# A nanobody against a bacterial SET domain methyltransferase

The target was a bacterial SET domain-containing protein-lysine N-methyltransferase, with the sequence: MPKPKIFTESDFDVRPSTIKGAGQGLFAKTHIREEDTIGYYTGEVIDENAFHDPERPFSAYVLWVCRTHIIIGEGPKANYTRYINHSDEPNAFLVVSHRWKSARFEALCDIAPGEEIFFNYGEDYWE

The starting binder was a nanobody (VHH) of 117 residues: QVQLQESGGGLVQPGGSLRLSCAASGSIRNAQAAGWYRQAPGKQREPVAISLGRGILEYAEPVKGRFTISRDNAQNKVYLQMNSLKPEDTAVYYCWLFKGFGSRPSWGQGTQVTVSS

The two are predicted to dock like this:
Amino acid sequence: MPKPKIFTESDFDVRPSTIKGAGQGLFAKTHIREEDTIGYYTGEVIDENAFHDPERPFSAYVLWVCRTHIIIGEGPKANYTRYINHSDEPNAFLVVSHRWKSARFEALCDIAPGEEIFFNYGEDYWE
Amino acid sequence: QVQLQESGGGLVQPGGSLRLSCAASGSIRNAQAAGWYRQAPGKQREPVAISLGRGILEYAEPVKGRFTISRDNAQNKVYLQMNSLKPEDTAVYYCWLFKGFGSRPSWGQGTQVTVSS
């Protein structure tokens, strides 16, 4: 098996989603193979006390990994993966690791250059 | 926004058991987190038990081994089995649900649990 590629922001375009009303989406600029790691979901990391602070502004980009590791996928620490939209017909999936306090997107299938990347956020994998 | 309604609270003697139930008005299948918080008089609301994806469970230290959270995705219900109850468990217990991306947390109205002789 060839080694998994390491992707960076330059391997992707952010532009209007092919899903009506979804705003911006993430598109491959290069071929992504099945099981490749597309990228890690990053952002400000907070704990549950900060999450429940009534003065904390709403974010649509919250991923709850555990009580001490909640990722807010916007702001300067966020990356391109924040633009991956939901679809019931995904080509990627989210892997959440409670042990490693991380979350990553993996390709479900080969993704051609120019294709939009989607995941079904209700079908997270936990390890 | 999903509506949450708790039931099963009441008065119980020390050492007794109660089972709390939380009925959700919509699907809980895809929720990133679901669980129970409690608030005793004069204290901040604190987590009790949280169910994460794929059966990962987190318990507050004072209840570990005595309380068990579970959920029924088909019926959209979350349960808290409380055994070996102590006076220190006296609080209003709130059901809580966080669907995840694009959502705000939902809270129930609370159900009173009183553990007293």

No experiment stands behind these structures or binding outcomes; all are predictions. Residues are numbered sequentially along each chain, not by an antibody scheme.

The site on the target took in a helix bearing Glu48, Phe51 and His52, a strand running from Val62 to Cys66, and loops rich in aromatic residues. The nanobody met the helix with its framework and CDR3, and the strand with all three CDRs. Its CDR2 also reached the target's His98 and Trp126, while CDR3 extended to Phe58, Phe119 and Tyr121.

Each round edited the template, the best binder design up to that point, and was judged against it.

## Round 1: Ile56Leu and Arg104Val

With Ile56Leu and Arg104Val, predicted binding deteriorated relative to the template. In CDR2, Ile56 had rested against the target's His98 and Trp126. Leucine kept only His98, and the binder's Glu58 lost its hydrogen bond to that histidine. In CDR3, valine touched the target's Phe58 as arginine had. Either edit could have caused the decline, and neither was kept.

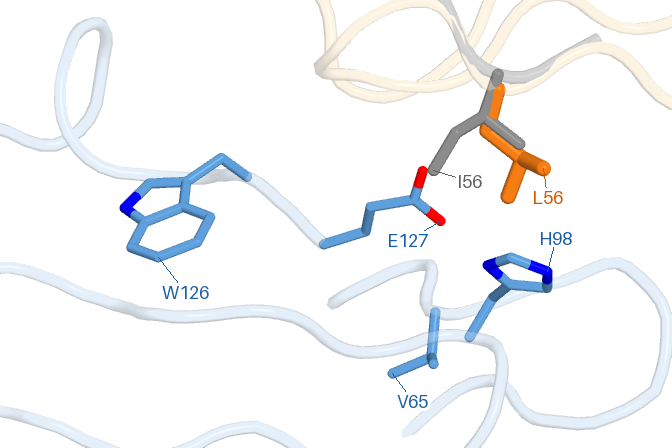
Ile56Leu, with the old side chain in gray, the new one in orange, and target residues including His98 and Trp126 in blue. Throughout, dashed lines are the polar contacts of just the one model drawn; the discussion ignores those that don't recur across predictions.

## Round 2: Ile56Thr and Gly100His

Once Ile56Thr and Gly100His were made, the binder was expected to grip the target far more loosely. The variant could not be placed reliably, so its contacts were unknown. Threonine may have been too small and polar beside the target's His98 and Trp126, or histidine too bulky in CDR3, where glycine had only grazed the target's Val62. Both edits were dropped.

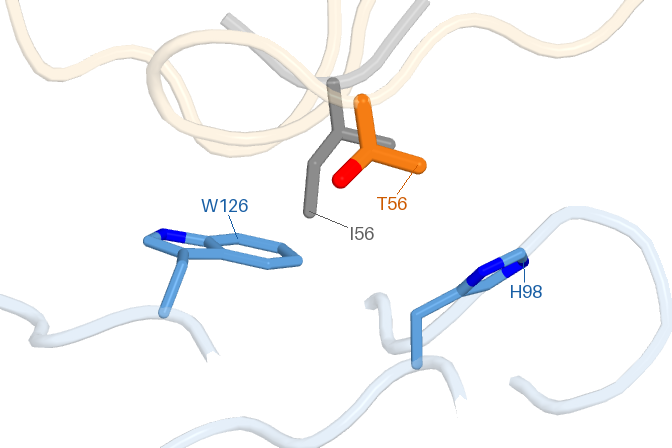
Ile56Thr beside the target's His98 and Trp126.

## Round 3: Asn30Ser

The Asn30Ser variant, modelled with the target, seemed no different as a binder. This CDR1 position lay against the target's Gly122 before and after, suggesting that either small polar side chain could supply the contact. The template kept asparagine.

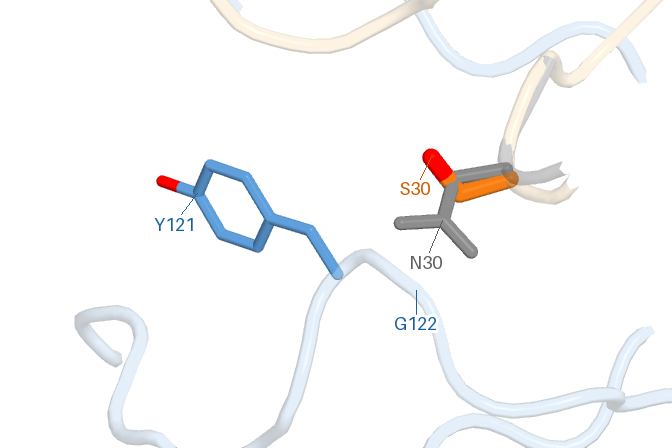
Asn30Ser near the target's Tyr121 and Gly122.

## Round 4: Leu52Val

The predicted effect of Leu52Val on binding was positive. Like leucine, valine at this CDR2 position lay against the target's Trp64 and Trp126, so the partners alone did not explain the gain. A shorter, β-branched side chain has fewer conformations to give up on binding and may have fitted the two indole rings more easily. Val52 entered the template.

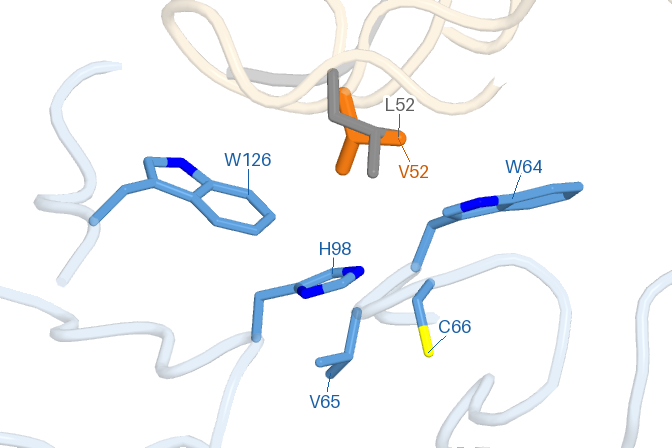
Leu52Val with the target's Trp64, Val65, Cys66 and Trp126.

## Round 5: Phe101Glu

Computed binding with Phe101Glu worsened sharply. From CDR3, Phe101 had nestled among the target's Tyr41, Tyr61, Val62, Leu63, Leu94, Phe119 and Tyr121. With glutamate, no dependable binding arrangement emerged. Removing a carboxylate from water is costly, and this aromatic and aliphatic pocket probably offered little in return. Phenylalanine stayed.

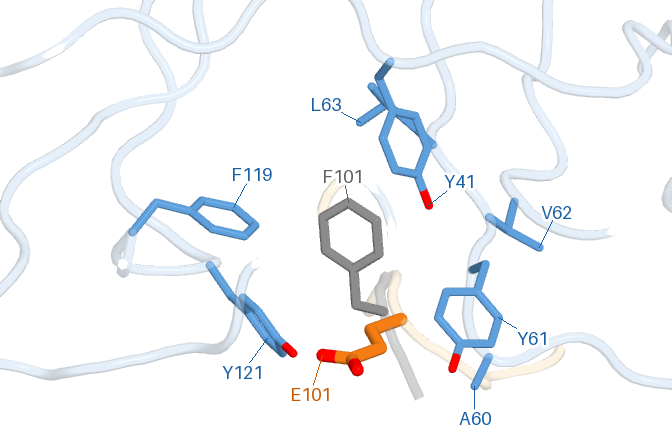
Phe101Glu, laid onto the template's pose, among target residues including Tyr41, Phe119 and Tyr121.

## Round 6: Ile56Leu

With Ile56Leu alone, predicted binding improved on the template. Leucine kept the contact with the target's His98 and exchanged Trp126 for Cys66, perhaps because its branch point, farther from the backbone, suited that surface. This cast suspicion on Arg104Val in round 1, although Val52 had since altered the surroundings. Leu56 was carried forward.

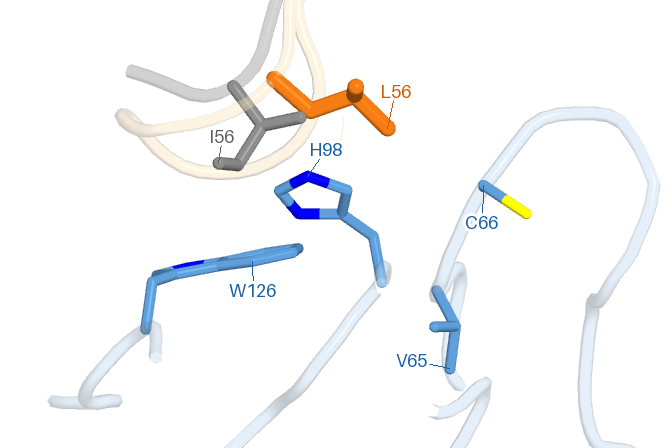
Ile56Leu beside the target's Cys66, His98 and Trp126.

## Round 7: Phe98Leu

After Phe98Leu, the binder's modelled grip was much looser. In CDR3, Phe98 had pressed against the target's Phe51 and Val62, whereas leucine only brushed these and Trp64. The binder's Phe101 also lost the target's Leu94, and new contacts from CDR2 did not compensate. The position apparently needed the reach and flat face of a ring, and the edit was discarded.

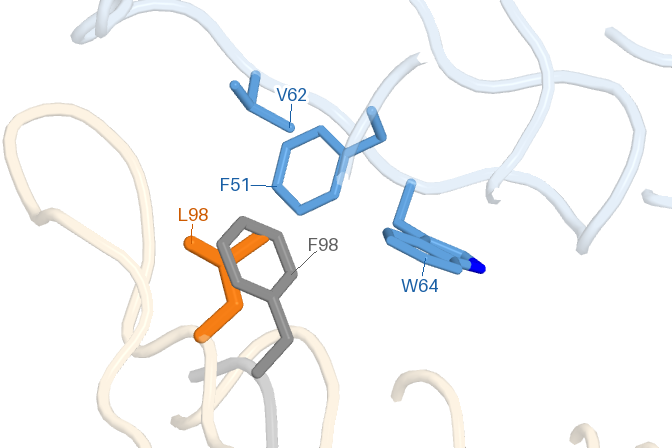
Phe98Leu with the target's Phe51, Val62 and Trp64.

## Round 8: Arg104Trp

Modelled in the complex, the Arg104Trp variant appeared to be a weaker binder. Both side chains lay against the target's Phe58, so the contacts left the loss unexplained. One possibility was a cation–π attraction between arginine and the ring, which neutral tryptophan could not reproduce. Arginine was retained.

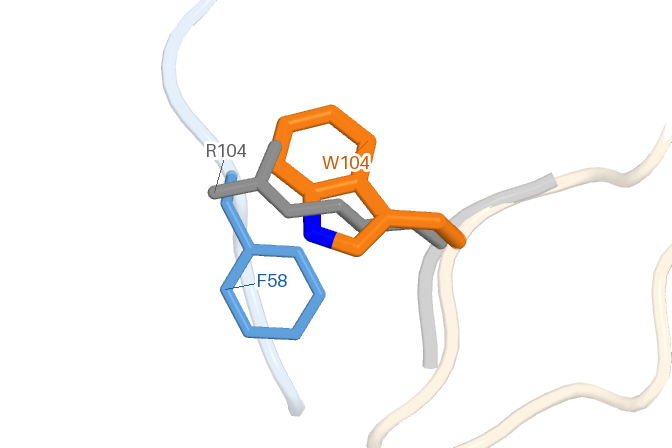
Arg104Trp beside the target's Phe58.

## Round 9: Gly102Ile and Arg104Phe

The computed effect of Gly102Ile with Arg104Phe was strongly negative. In CDR3, isoleucine preserved glycine's backbone hydrogen bond to the target's Ala60 and added packing there, while phenylalanine still met the target's Phe58. However, the binder's Phe101 lost touch with the target's Leu94. Replacing a flexible glycine may have shifted the loop, but its share could not be separated from that of losing arginine. The template stood.

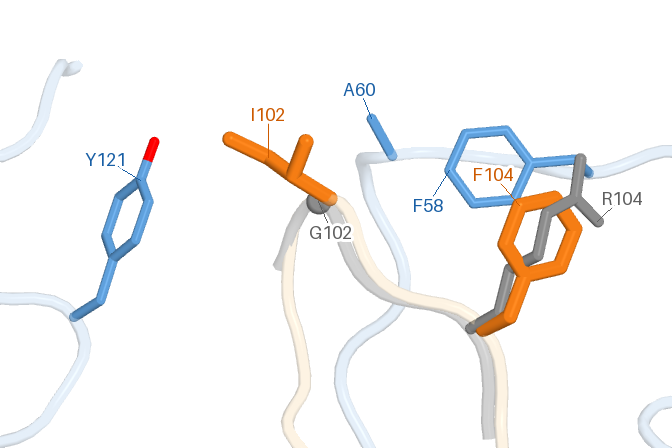
Gly102Ile and Arg104Phe with the target's Phe58, Ala60 and Tyr121.

## Round 10: Gly100Glu and Arg104Asn

Predicted binding with Gly100Glu and Arg104Asn worsened greatly. Glutamate reached the target's Tyr121, where glycine had only skimmed Val62, and asparagine remained on Phe58. Farther away, the binder's Tyr37 traded hydrogen bonds with the target's Glu48 and His52 for bonding to Asn49, and the binder's Glu58 slipped off the target's Cys66. A more negative, less flexible CDR3 may have unsettled the wider interface. Neither edit was kept.

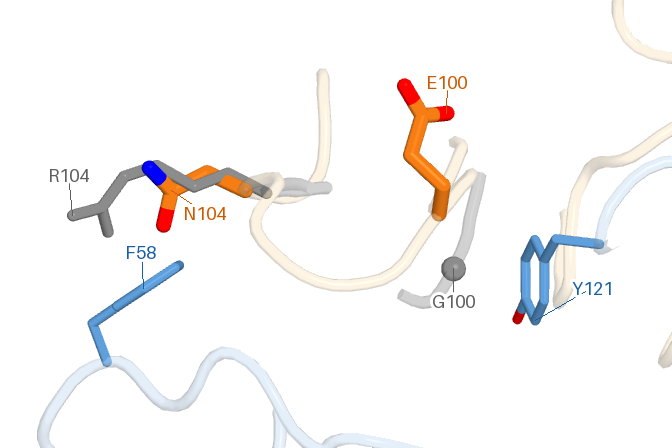
Gly100Glu and Arg104Asn with the target's Phe58 and Tyr121.

## Round 11: Asn30Gly and Phe98Tyr

With Asn30Gly and Phe98Tyr, predicted binding remained essentially unchanged. In the template, Asn30 had hydrogen-bonded to the backbone of the target's Gly122, which glycine scarcely reached. Tyrosine kept the ring contacts with the target's Phe51 and Val62, added Trp64, and hydrogen-bonded to the Val62 backbone. The edits may each have been neutral or may have cancelled out, and neither was adopted.

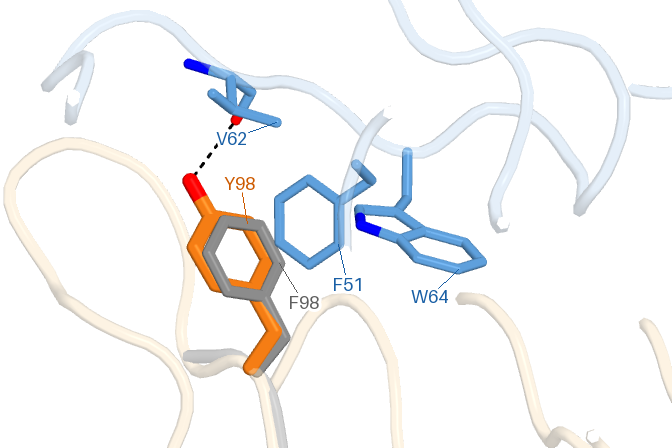
Phe98Tyr with the target's Phe51, Val62 and Trp64.

## Round 12: Arg104Met

Once Arg104Met was made, the binder was expected to hold the target more loosely. Methionine still touched the target's Phe58, and the binder's Arg54 gained a hydrogen bond to the backbone of the target's Gly122. Since methionine is long and flexible but uncharged, this result, like that for tryptophan, suggested that arginine's charged tip mattered. Arg104 stayed.

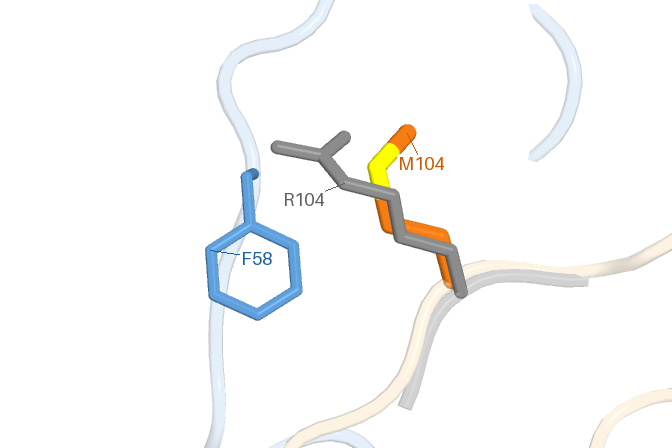
Arg104Met beside the target's Phe58.

## Round 13: Phe101Trp

The modelled Phe101Trp variant seemed to bind about as well as the template. Tryptophan kept the target's Tyr41, Leu63, Leu94, Phe119 and Tyr121 but gave up Tyr61 and Val62, and the binder's Gly102 lost its backbone hydrogen bond to the target's Ala60. The pocket apparently accepted a larger ring at the price of some loop adjustment. The template kept phenylalanine.

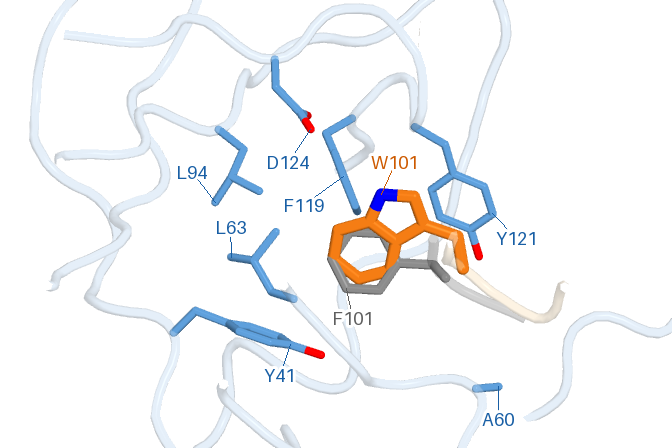
Phe101Trp among target residues including Tyr41, Leu94, Phe119 and Tyr121.

## Round 14: Phe101Leu

The effect of Phe101Leu on predicted binding was severely negative. Of the target residues that had surrounded phenylalanine, leucine reached only Tyr121. Taken with the glutamate and tryptophan results, this implied that hydrophobicity was insufficient without a large aromatic group to fill the pocket. The edit was dropped.

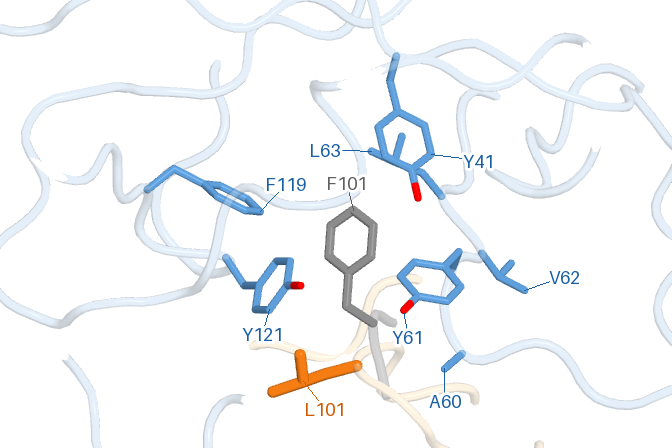
Phe101Leu among target residues including Tyr41, Tyr61, Phe119 and Tyr121.

## Round 15: Asn30Gly and Pro105Ser

Computed binding with Asn30Gly and Pro105Ser improved. Glycine gave up the hydrogen bond to the target's Gly122. In CDR3, proline had leaned on the target's Phe51, whereas serine only grazed Phe51 and His52. Elsewhere, the binder's Arg54 gained contact with the target's Trp126.

Lighter contact at both edited positions did not explain the gain, though freer backbones may have let the loops settle. Neither edit was tested alone, and both entered the template.

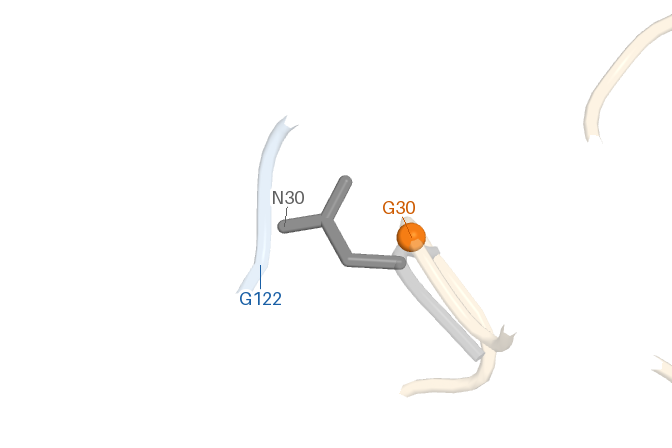
Asn30Gly near the target's Gly122.

## Round 16: Gly30Ser and Ile50Gly

With Gly30Ser and Ile50Gly, predicted binding stayed level with the template. Serine restored packing against the target's Gly122. In CDR2, Ile50 had touched the target's Arg67, but glycine found no lasting partner. The binder's Pro47 and Trp96 also lost the target's Arg67 and Phe51, respectively. These contacts were perhaps minor, or serine offset their loss. Neither edit was adopted.

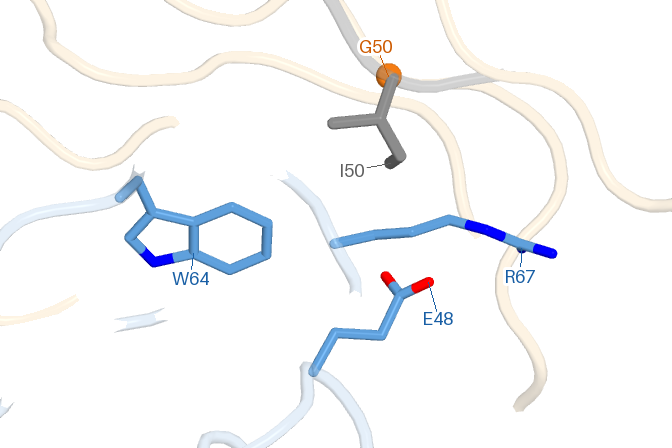
Ile50Gly with the target's Glu48, Trp64 and Arg67.

## Round 17: Gln32Trp

After Gln32Trp, the binder was predicted to grip far more weakly. From CDR1, glutamine had hydrogen-bonded to the target's backbone at Val62 and Trp64 and rested on Leu63. Tryptophan kept the Trp64 bond and spread over the target's Trp64, Leu94, Val96, Tyr121, Asp124 and Trp126, but lost Val62 and Leu63.

The binder's Phe101 gained a backbone hydrogen bond to the target's Tyr121 while losing Leu94. The broader contact probably could not repay a lost bond to the strand and crowding of the neighbouring pocket. Glutamine stayed.

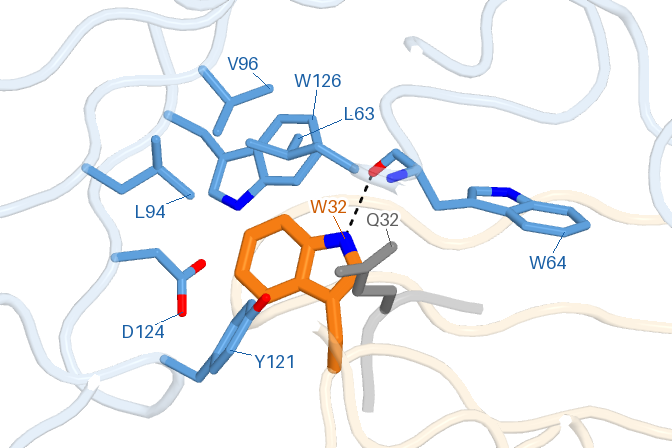
Gln32Trp among target residues including Trp64, Leu94, Tyr121 and Trp126.

## Round 18: Ile50Thr

In the modelled complex, the Ile50Thr variant seemed neither stronger nor weaker. Threonine kept the target's Arg67, added Trp64 and hydrogen-bonded to Glu48. Among other shifts, the binder's Tyr37 left the target's Glu48 and His52 as hydrogen-bond partners in favor of Asn49. Polar contacts appeared to have been redistributed without net gain, and the template kept isoleucine.

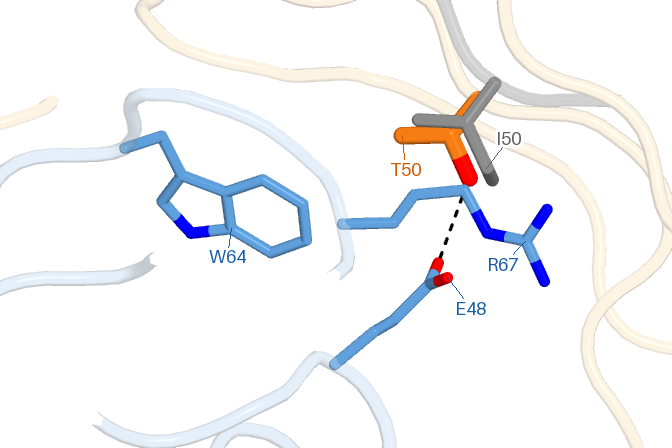
Ile50Thr with the target's Glu48, Trp64 and Arg67.

## The design with Asn30Gly, Leu52Val, Ile56Leu and Pro105Ser

The best design overall was the template from round 15. It was predicted to bind far better than the starting nanobody, and its interface was modelled with confidence.

Its sequence was: QVQLQESGGGLVQPGGSLRLSCAASGSIRGAQAAGWYRQAPGKQREPVAISVGRGLLEYAEPVKGRFTISRDNAQNKVYLQMNSLKPEDTAVYYCWLFKGFGSRSSWGQGTQVTVSS

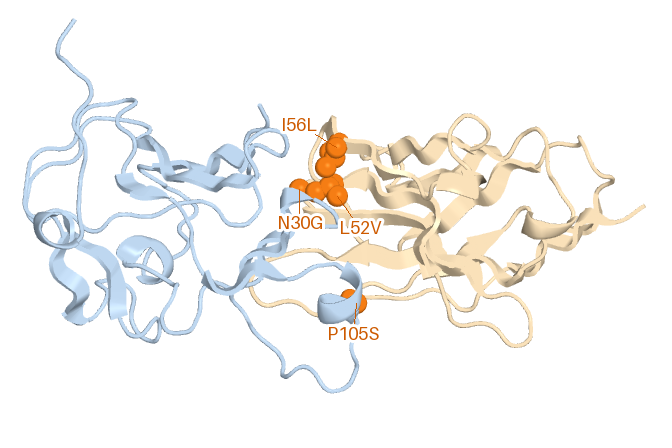
The whole final complex, with the target in pale blue, the binder in pale orange, and the side chains changed by Asn30Gly, Leu52Val, Ile56Leu and Pro105Ser as orange spheres.

## What the target wants from a binder

The predictions favored aromatic rings at two CDR3 positions. Binder position 101 needed phenylalanine or tryptophan in the pocket lined by the target's Tyr41, Leu94, Phe119 and Tyr121. Binder position 98 suited phenylalanine against the target's Phe51 and Val62, with tyrosine tolerated in a paired edit. The binder's Gln32, bonded to the target's strand backbone, and its Arg104, against the target's Phe58, were also best retained.

Predicted gains came from modest changes in aliphatic shape in CDR2, with Val52 against the target's Trp64 and Trp126 and Leu56 against its Cys66 and His98. The binder's Gly30 and Ser105 were favored as a pair, while positions 30 and 50 otherwise appeared permissive.

The predictions disfavored leucine in place of either ring, glutamate at 101, tryptophan at 32 and every uncharged replacement tried at 104. Replacing the binder's Gly100 or Gly102 also looked risky, although each was tested only alongside another edit. On this surface, added contact was a poor guide to predicted binding, and the favored designs kept the aromatic pocket filled and the hydrogen bonds to the strand intact.